Mutations in a nanobody designed against cytochrome c oxidase subunit II

Target, cytochrome c oxidase subunit II from Betaproteobacteria: MRRIRGGIALLGLLAGLCGGFGPAQDAVKSADKGADKEKVIKIVAQRFKYTPNEIVLKTGPPVVLEITALDFMHGFKVPDLNLRVDLPPGKPTRLRLTPEKAGVYDFLCDNFCGSGHEEMNGRIIVRD

Starting nanobody, numbered sequentially along the chain: DVQLVESGGGLVNPGGSLRLSCAASGRTSSINAMGWFRQAPGKEREFVVAINSHGIIVDAVSLEGRFTISRDNAKNTVYLQINSLRPEDTAVYYCASIDLDNFGDPQPPSSYDYWGQGTLVTVSS

Predicted starting complex, target first:
């Protein structure tokens, strides 16, 4: 991703032979990524936490949660979304969602992982 | 009971796109997720993508995002957008619904409660 591009950085290095090399197309401030470009939120699961454990979303735009378990098998359960997925170690688990209703949706690990297990939780906050 | 009716199948050229629809009727309040399977000639029915009533989407990793599901809750309808069509996408596409509380991991066809009759997609070679 190149953030230094764009703007009027025409440092007249040339003899001015190429008129029009700064057409309006170079003035486009944002890349057109199409409708398939989705925000990816990376989450790390390990005993006894998710990092981050608070995720803020807006209704409408699709989002991908990419969850990596660092130590062993964890669960990722969001009861109010009827969502449950295994988090095996070694490969990220990807969940795609289109948040439809504003609210606070608690999530937790439901695969027992030791004496701190009950503190392994977080929340997804969906706003309009 | 739930009835599922697919539409939108047909013949397309390679590289083209197609949008399938699946309308649900009957006891639609019992549907927790709807999705799409496909069955190519001589192959077993395979999972493509599903979406639950809360907007959670699970797709088959092997399809590399070329298949996009969406839903219209007011119409009890899901759509399958198929992009960059290839000859190997030729199959009968089935809509299915499931009443499953713990949606997230892909479920086998035997777990799905209701099925449509299918719509044929043919990608010319």
């Amino acid at each position: 991703m190149r953030r230094i591009r764009g703007g009027i950085a025409l440092l007249g290095l040339l003899a001015g032979l190429c008129g029009g090399f700064g057409p309006a197309q170079d003035a486009v401030k944002s890349a057109d990524k199409g409708a398939d470009k989705e925000k990816v939120i990376k989450i790390v699961a390990q005993r006894f936490k998710y990092t981050p454990n608070e995720i803020v979303l807006k209704t409408g735009p699709p989002v991908v949660l990419e969850i990596t378990a660092l130590d062993f098998m964890h669960g990722f359960k969001v009861p109010d979304l009827n969502l449950r997925v295994d988090l095996p170690p070694g490969k990220p688990t990807r969940l795609r969602l289109t948040p439809e209703k504003a609210g606070v949706y608690d999530f937790l690990c439901d695969n027992f992982c030791g004496s701190g297990h009950e503190e392994m939780n977080g929340r997804i906050i969906v706003r309009d | 009971d739930v009835q599922l009716v697919e539409s939108g199948g047909g013949l397309v050229n390679p590289g083209g796109s197609l949008r399938l629809s699946c309308a649900a009727s009957g006891r639609t309040s019992s549907i927790n997720a709807m999705g799409w399977f496909r069955q190519a000639p001589g192959k077993e029915r395979e999972f493509v993508v599903a979406i639950n009533s809360h907007g959670i989407i699970v797709d088959a990793v092997s399809l590399e995002g070329r298949f996009t599901i969406s839903r219209d809750n007011a119409k009890n309808t899901v759509y399958l957008q198929i992009n960059s069509l290839r000859p190997e996408d030729t199959a009968v596409y089935y809509c299915a619904s499931i009443d499953l509380d713990n949606f997230g991991d892909p479920q086998p066809p035997s777990s799905y409660d209701y099925w449509g009759q299918g719509t044929l997609v043919t990608v010319s070679s």

All structures and effects described here are computed, and none has been confirmed by experiment.

The first variant changes the binder's CDR3, with F to L at position 103 and Q to E at position 107. F103 makes backbone hydrogen bonds with target N82 and R84, while Q107 has no steady contact. Predicted binding goes up, and this variant becomes the baseline. In a shifted pose, L103 packs against target N82, L83 and R84, and E107 forms a salt bridge with target K91. Either the packing or the charge pairing could account for the gain.

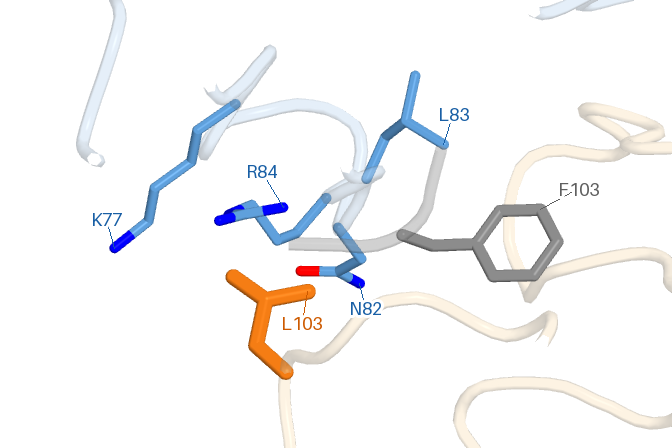
F to L at position 103 near target N82, L83 and R84, with the old side chain gray, the new one orange and target residues blue. In every panel, a dashed line is a polar contact in that particular model; the text goes by what most predictions agree on, which may be fewer bonds.

The next variant combines D to E at position 59 (CDR2) with L to G at position 100 (CDR3). D59 grazes target R94, and L100 grazes target N82. The pair is predicted to be detrimental and is dropped. The longer E59 forms salt bridges with target R94 and R96, but the pose shifts and binder S53, I56 and L103 lose contacts with target L81 or N82. These losses may outweigh the gains.

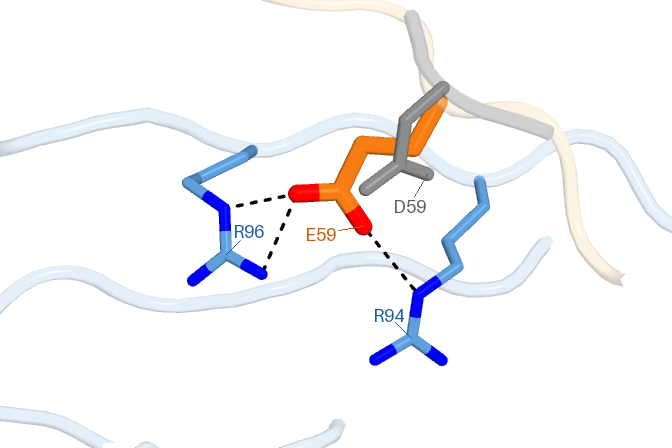
D to E at position 59, with target R94 and R96.

Another variant has L to R at position 103 and D to E at position 105. L103 lies along target N82 to R84, while D105 packs against target V85 and D86 and hydrogen-bonds to the latter's backbone. In silico, affinity falls far below the baseline. No reliable pose emerges, though arginine beside target R84 and a longer acid beside target D86 could both cause repulsion.

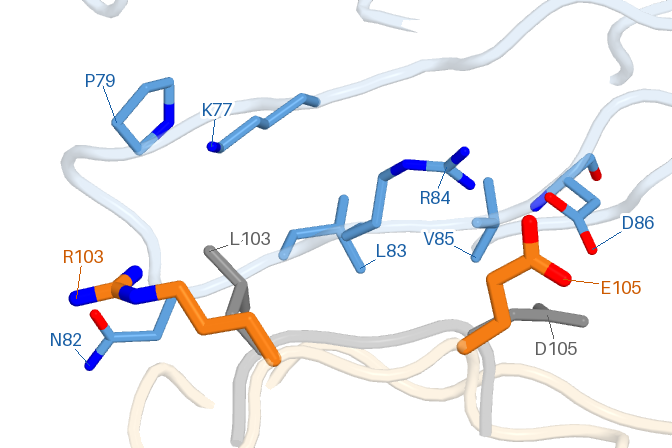
L to R at position 103 and D to E at position 105 on the baseline pose, with target N82 to D86.

In CDR2, H to F at position 54 accompanies I to Y at position 57. H54 hydrogen-bonds to the target D80 backbone and packs against target L81 and N82. I57 pairs with the backbone of target R96 and rests against that residue. The modelled complex is strongly destabilized. The binder adopts a different pose, in which Y57 retains its contacts but F54 only packs. Phenylalanine cannot supply histidine's side-chain hydrogen bond, which may contribute.

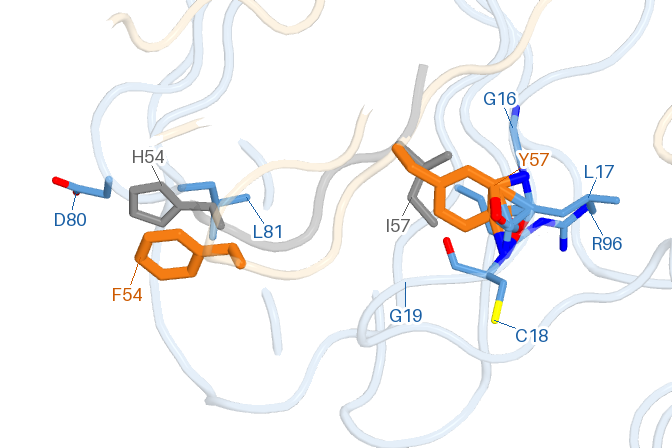
H to F at position 54 and I to Y at position 57, with target D80, L81 and R96.

In CDR3, L to H at position 100 is paired with G to W at position 104. The old residues only brush target N82 and R84, respectively. Predicted binding drops sharply. The placement is too uncertain to assign contacts, but tryptophan may crowd a loop that relies on glycine's small size and flexibility.

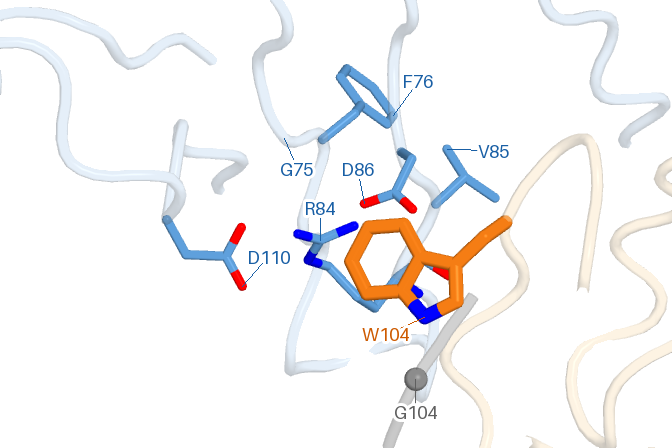
G to W at position 104 on the baseline pose, with target R84, V85 and D86.

The following variant carries H to A at position 54 and L to G at position 103. Both old residues pack against target N82, and H54 also bonds to the target D80 backbone. The combination is predicted to be highly detrimental. It yields no dependable pose, plausibly because both loops lose a contacting side chain at once.

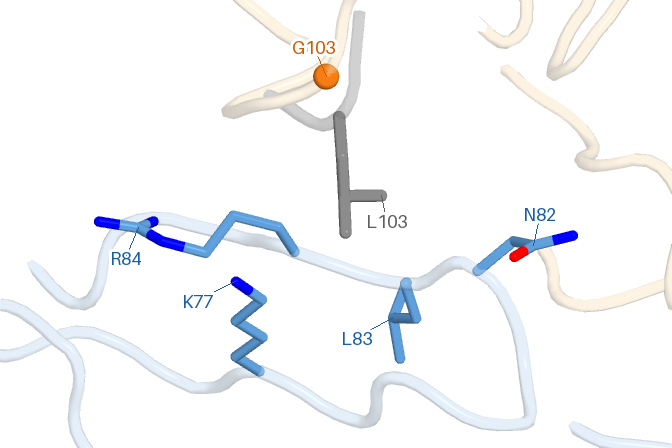
L to G at position 103 on the baseline pose, with target N82, L83 and R84.

One variant combines I to V at position 56, D to S at position 59, G to N at position 104 and D to F at position 105. I56 packs against target L81 and L83, D59 and G104 graze target R94 and R84, and D105 contacts target V85 and D86. Computed affinity declines steeply. V56 keeps its partners and N104 adds hydrogen bonds, but F105 loses the bond to the target D86 backbone. The pose shifts, and binder S53 and H54 lose contacts with target N82. No single cause can be isolated.

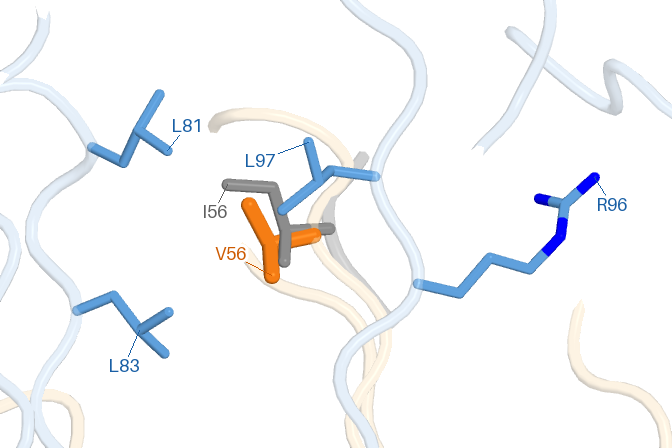
I to V at position 56, with target L81, L83 and L97.

Next come L to A at position 103 and P to T at position 106. L103 covers target N82 to R84, and P106 rests on target V85. The predicted complex is much less stable. The pose shifts and both replacements make only glancing contact, suggesting a cost from lost packing and perhaps lost proline rigidity.

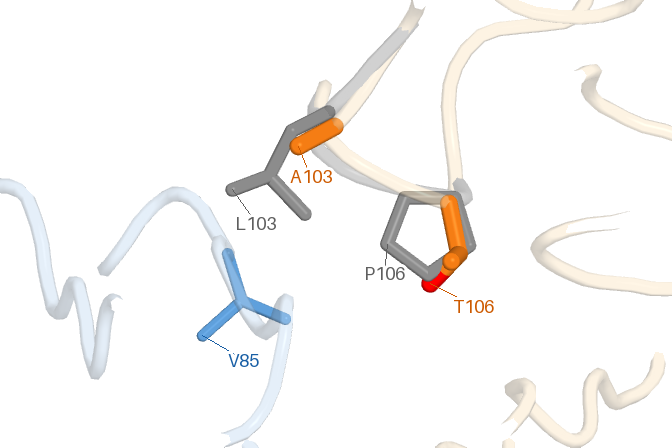
L to A at position 103 and P to T at position 106, with target V85.

D to E at position 59 and L to G at position 100 return, now with S to G at position 29 (CDR1) and V to I at position 58 (CDR2). S29 has no steady contact, V58 packs against target L95, and D59 and L100 graze target R94 and N82. Predicted binding rises, and all four mutations enter the baseline. E59 again bridges target R94 and R96, this time without a pose shift, although binder L103 loses its packing against target R84. Since the returning pair alone was detrimental, G29, I58 or both appear to make the difference. The larger I58 may fit target L95 better, whereas G29 makes no steady contact.

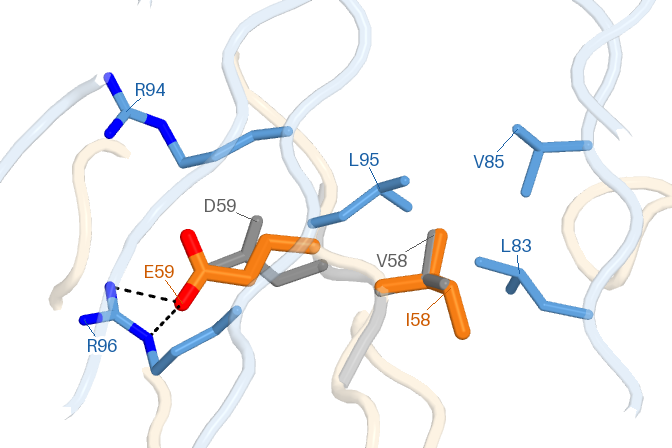
V to I at position 58 and D to E at position 59, with target R94, L95 and R96.

A further variant has N to Y at position 32, G to T at position 55, E to P at position 59 and D to G at position 105. N32, in CDR1, hydrogen-bonds to target N82, and E59 bonds to the target R94 backbone alongside its salt bridges. G55 and D105 brush target R96 and D86. The set is predicted to be very detrimental. In a shifted pose, Y32 only packs and P59 scarcely reaches target R94. Proline lacks both a charge and a backbone NH, so it is a likely contributor.

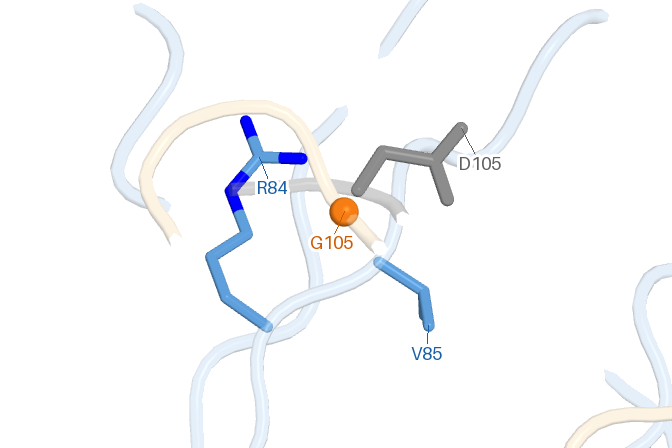
D to G at position 105, with target R84 and V85.

H to I at position 54 is then combined with E to W at position 59. H54 packs against target L81 and N82, and E59 pairs with target R94 and R96. In silico, affinity is far lower than the baseline's. The pose shifts, I54 retains only target L81, and W59 spreads over target V64 and R94 to R96. Broad packing seems a poor substitute for charge pairing, although I54 may share the cost.

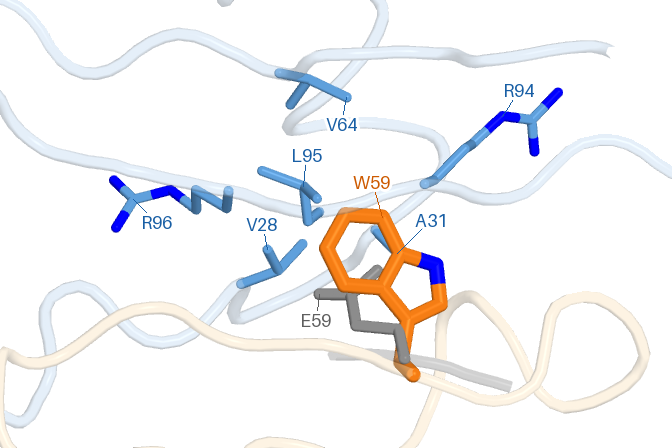
E to W at position 59, with target V64, R94, L95 and R96.

Another CDR2 variant carries N to G at position 52, G to S at position 55, I to L at position 57 and I to T at position 58. N52 hydrogen-bonds to the backbone of target L81 and N82, G55 and I57 meet target R96, and I58 packs against target L95. The mutations greatly destabilize the modelled complex. No pose is trustworthy, but removing the N52 side chain and making position 58 polar could each loosen the loop's hold.

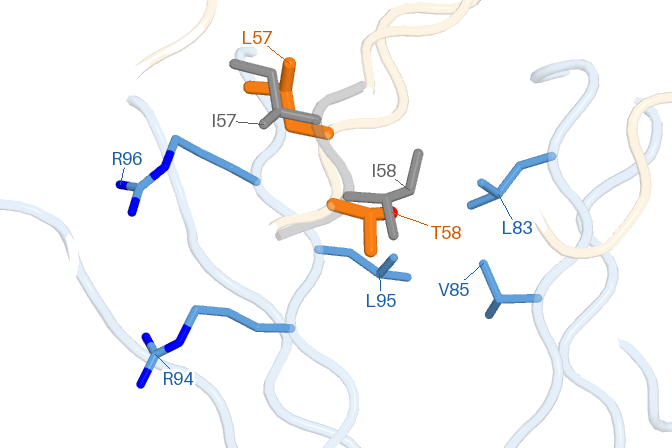
I to L at position 57 and I to T at position 58 on the baseline pose, with target R94, L95 and R96.

G to D at position 55 is paired with L to S at position 103. In this baseline, G55 merely brushes target R96, and L103 brushes target L83 and R84. Predicted binding stays about the same, and the baseline is kept. Both new residues also make only faint contact. Position 103 may matter less now that leucine no longer packs closely.

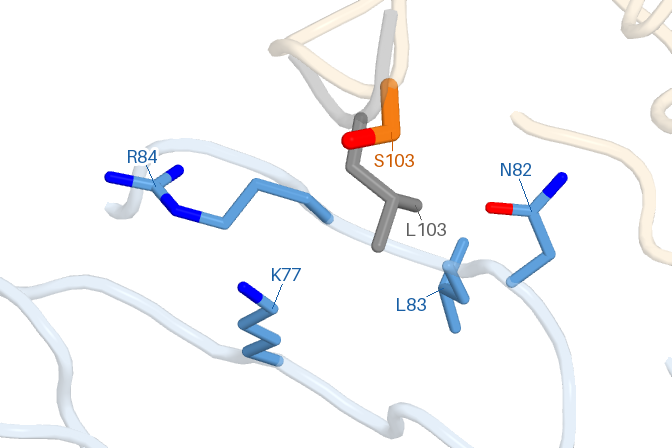
L to S at position 103, with target N82, L83 and R84.

The next pair is I to M at position 56 and G to T at position 104. I56 sits against target L81, L83 and L97, while G104 grazes target R84. These mutations are predicted to be strongly detrimental. M56 loses target L81, and T104 gains no contact. Branched isoleucine may fit the leucine patch better, or threonine may restrict the loop.

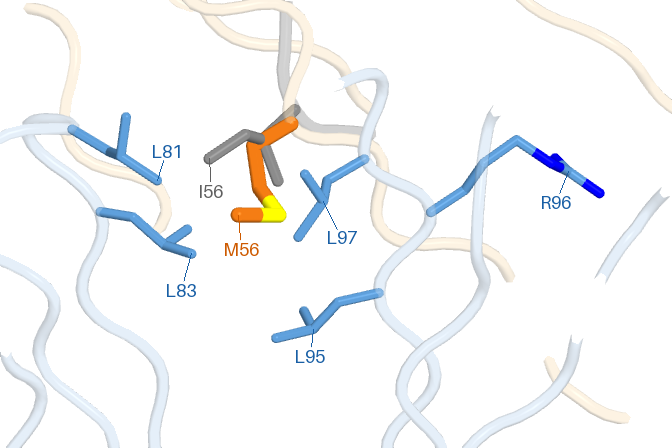
I to M at position 56, with target L81, L83 and L97.

I to E at position 57 accompanies D to Y at position 105. I57 has backbone and packing contacts with target R96, and D105 lightly touches target D86. Computed affinity declines markedly. Yet E57 keeps those contacts and adds a salt bridge to target R96, while Y105 packs against target D86. The contacts do not explain the decline.

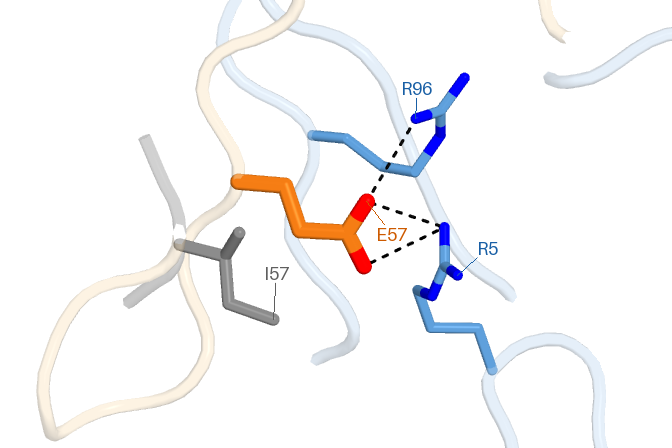
I to E at position 57, with target R5 and R96.

In CDR3, P to K at position 108 is combined with Y to W at position 112. Neither old residue steadily contacts the target. The modelled complex is stabilized, and both mutations are kept. The pose shifts, but K108 and W112 make no steady contact either, so the effect is probably indirect, perhaps through loop shape.

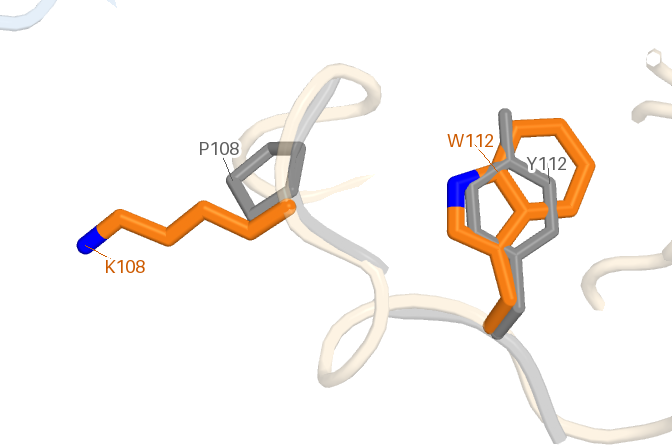
P to K at position 108 and Y to W at position 112, with no target residue close enough to draw.

This last variant is the best overall, with a confidently modelled interface and much stronger predicted binding than the start. It carries G29, I58, E59, G100, L103, E107, K108 and W112.

Final sequence: DVQLVESGGGLVNPGGSLRLSCAASGRTGSINAMGWFRQAPGKEREFVVAINSHGIIIEAVSLEGRFTISRDNAKNTVYLQINSLRPEDTAVYYCASIDGDNLGDPEKPSSWDYWGQGTLVTVSS

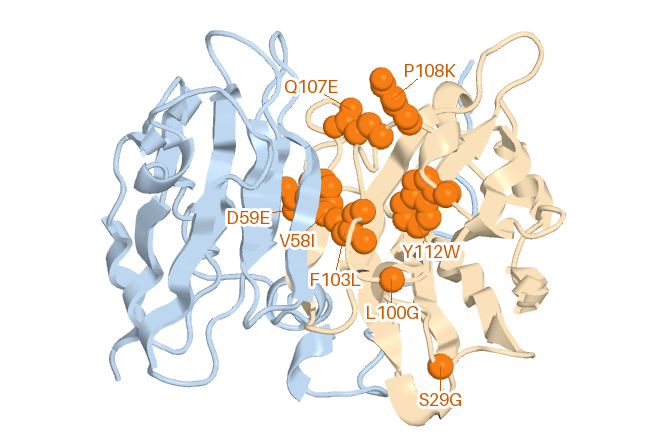
The final complex, with the target pale blue, the binder pale orange and side chains that differ from the start as orange spheres.

The predictions favor a binder whose CDR2 and CDR3 run along the target's strands, pairing backbone to backbone with target R94, R96, R84 and D86. Branched hydrophobic residues suit the target's leucines, with binder I56 on L81, L83 and L97, and binder I58 on L95. Polar binder N32, N52 and S53 hydrogen-bond around target N82, with binder H54 packed alongside. Glutamates suit the basic sites, with binder E59 at target R94 and R96, and binder E107 joining D105 at target K91. Binder I57 rests on target R96, and binder L103 and P106 cover target V85, although serine at 103 is tolerated in one context.

The predictions disfavor variants that replace binder H54, I56, I57, G104 or D105, put arginine at 103, or exchange E59 for proline or tryptophan. Because every variant changes several positions, these cautions apply to combinations, and an added salt bridge alone does not ensure better predicted binding.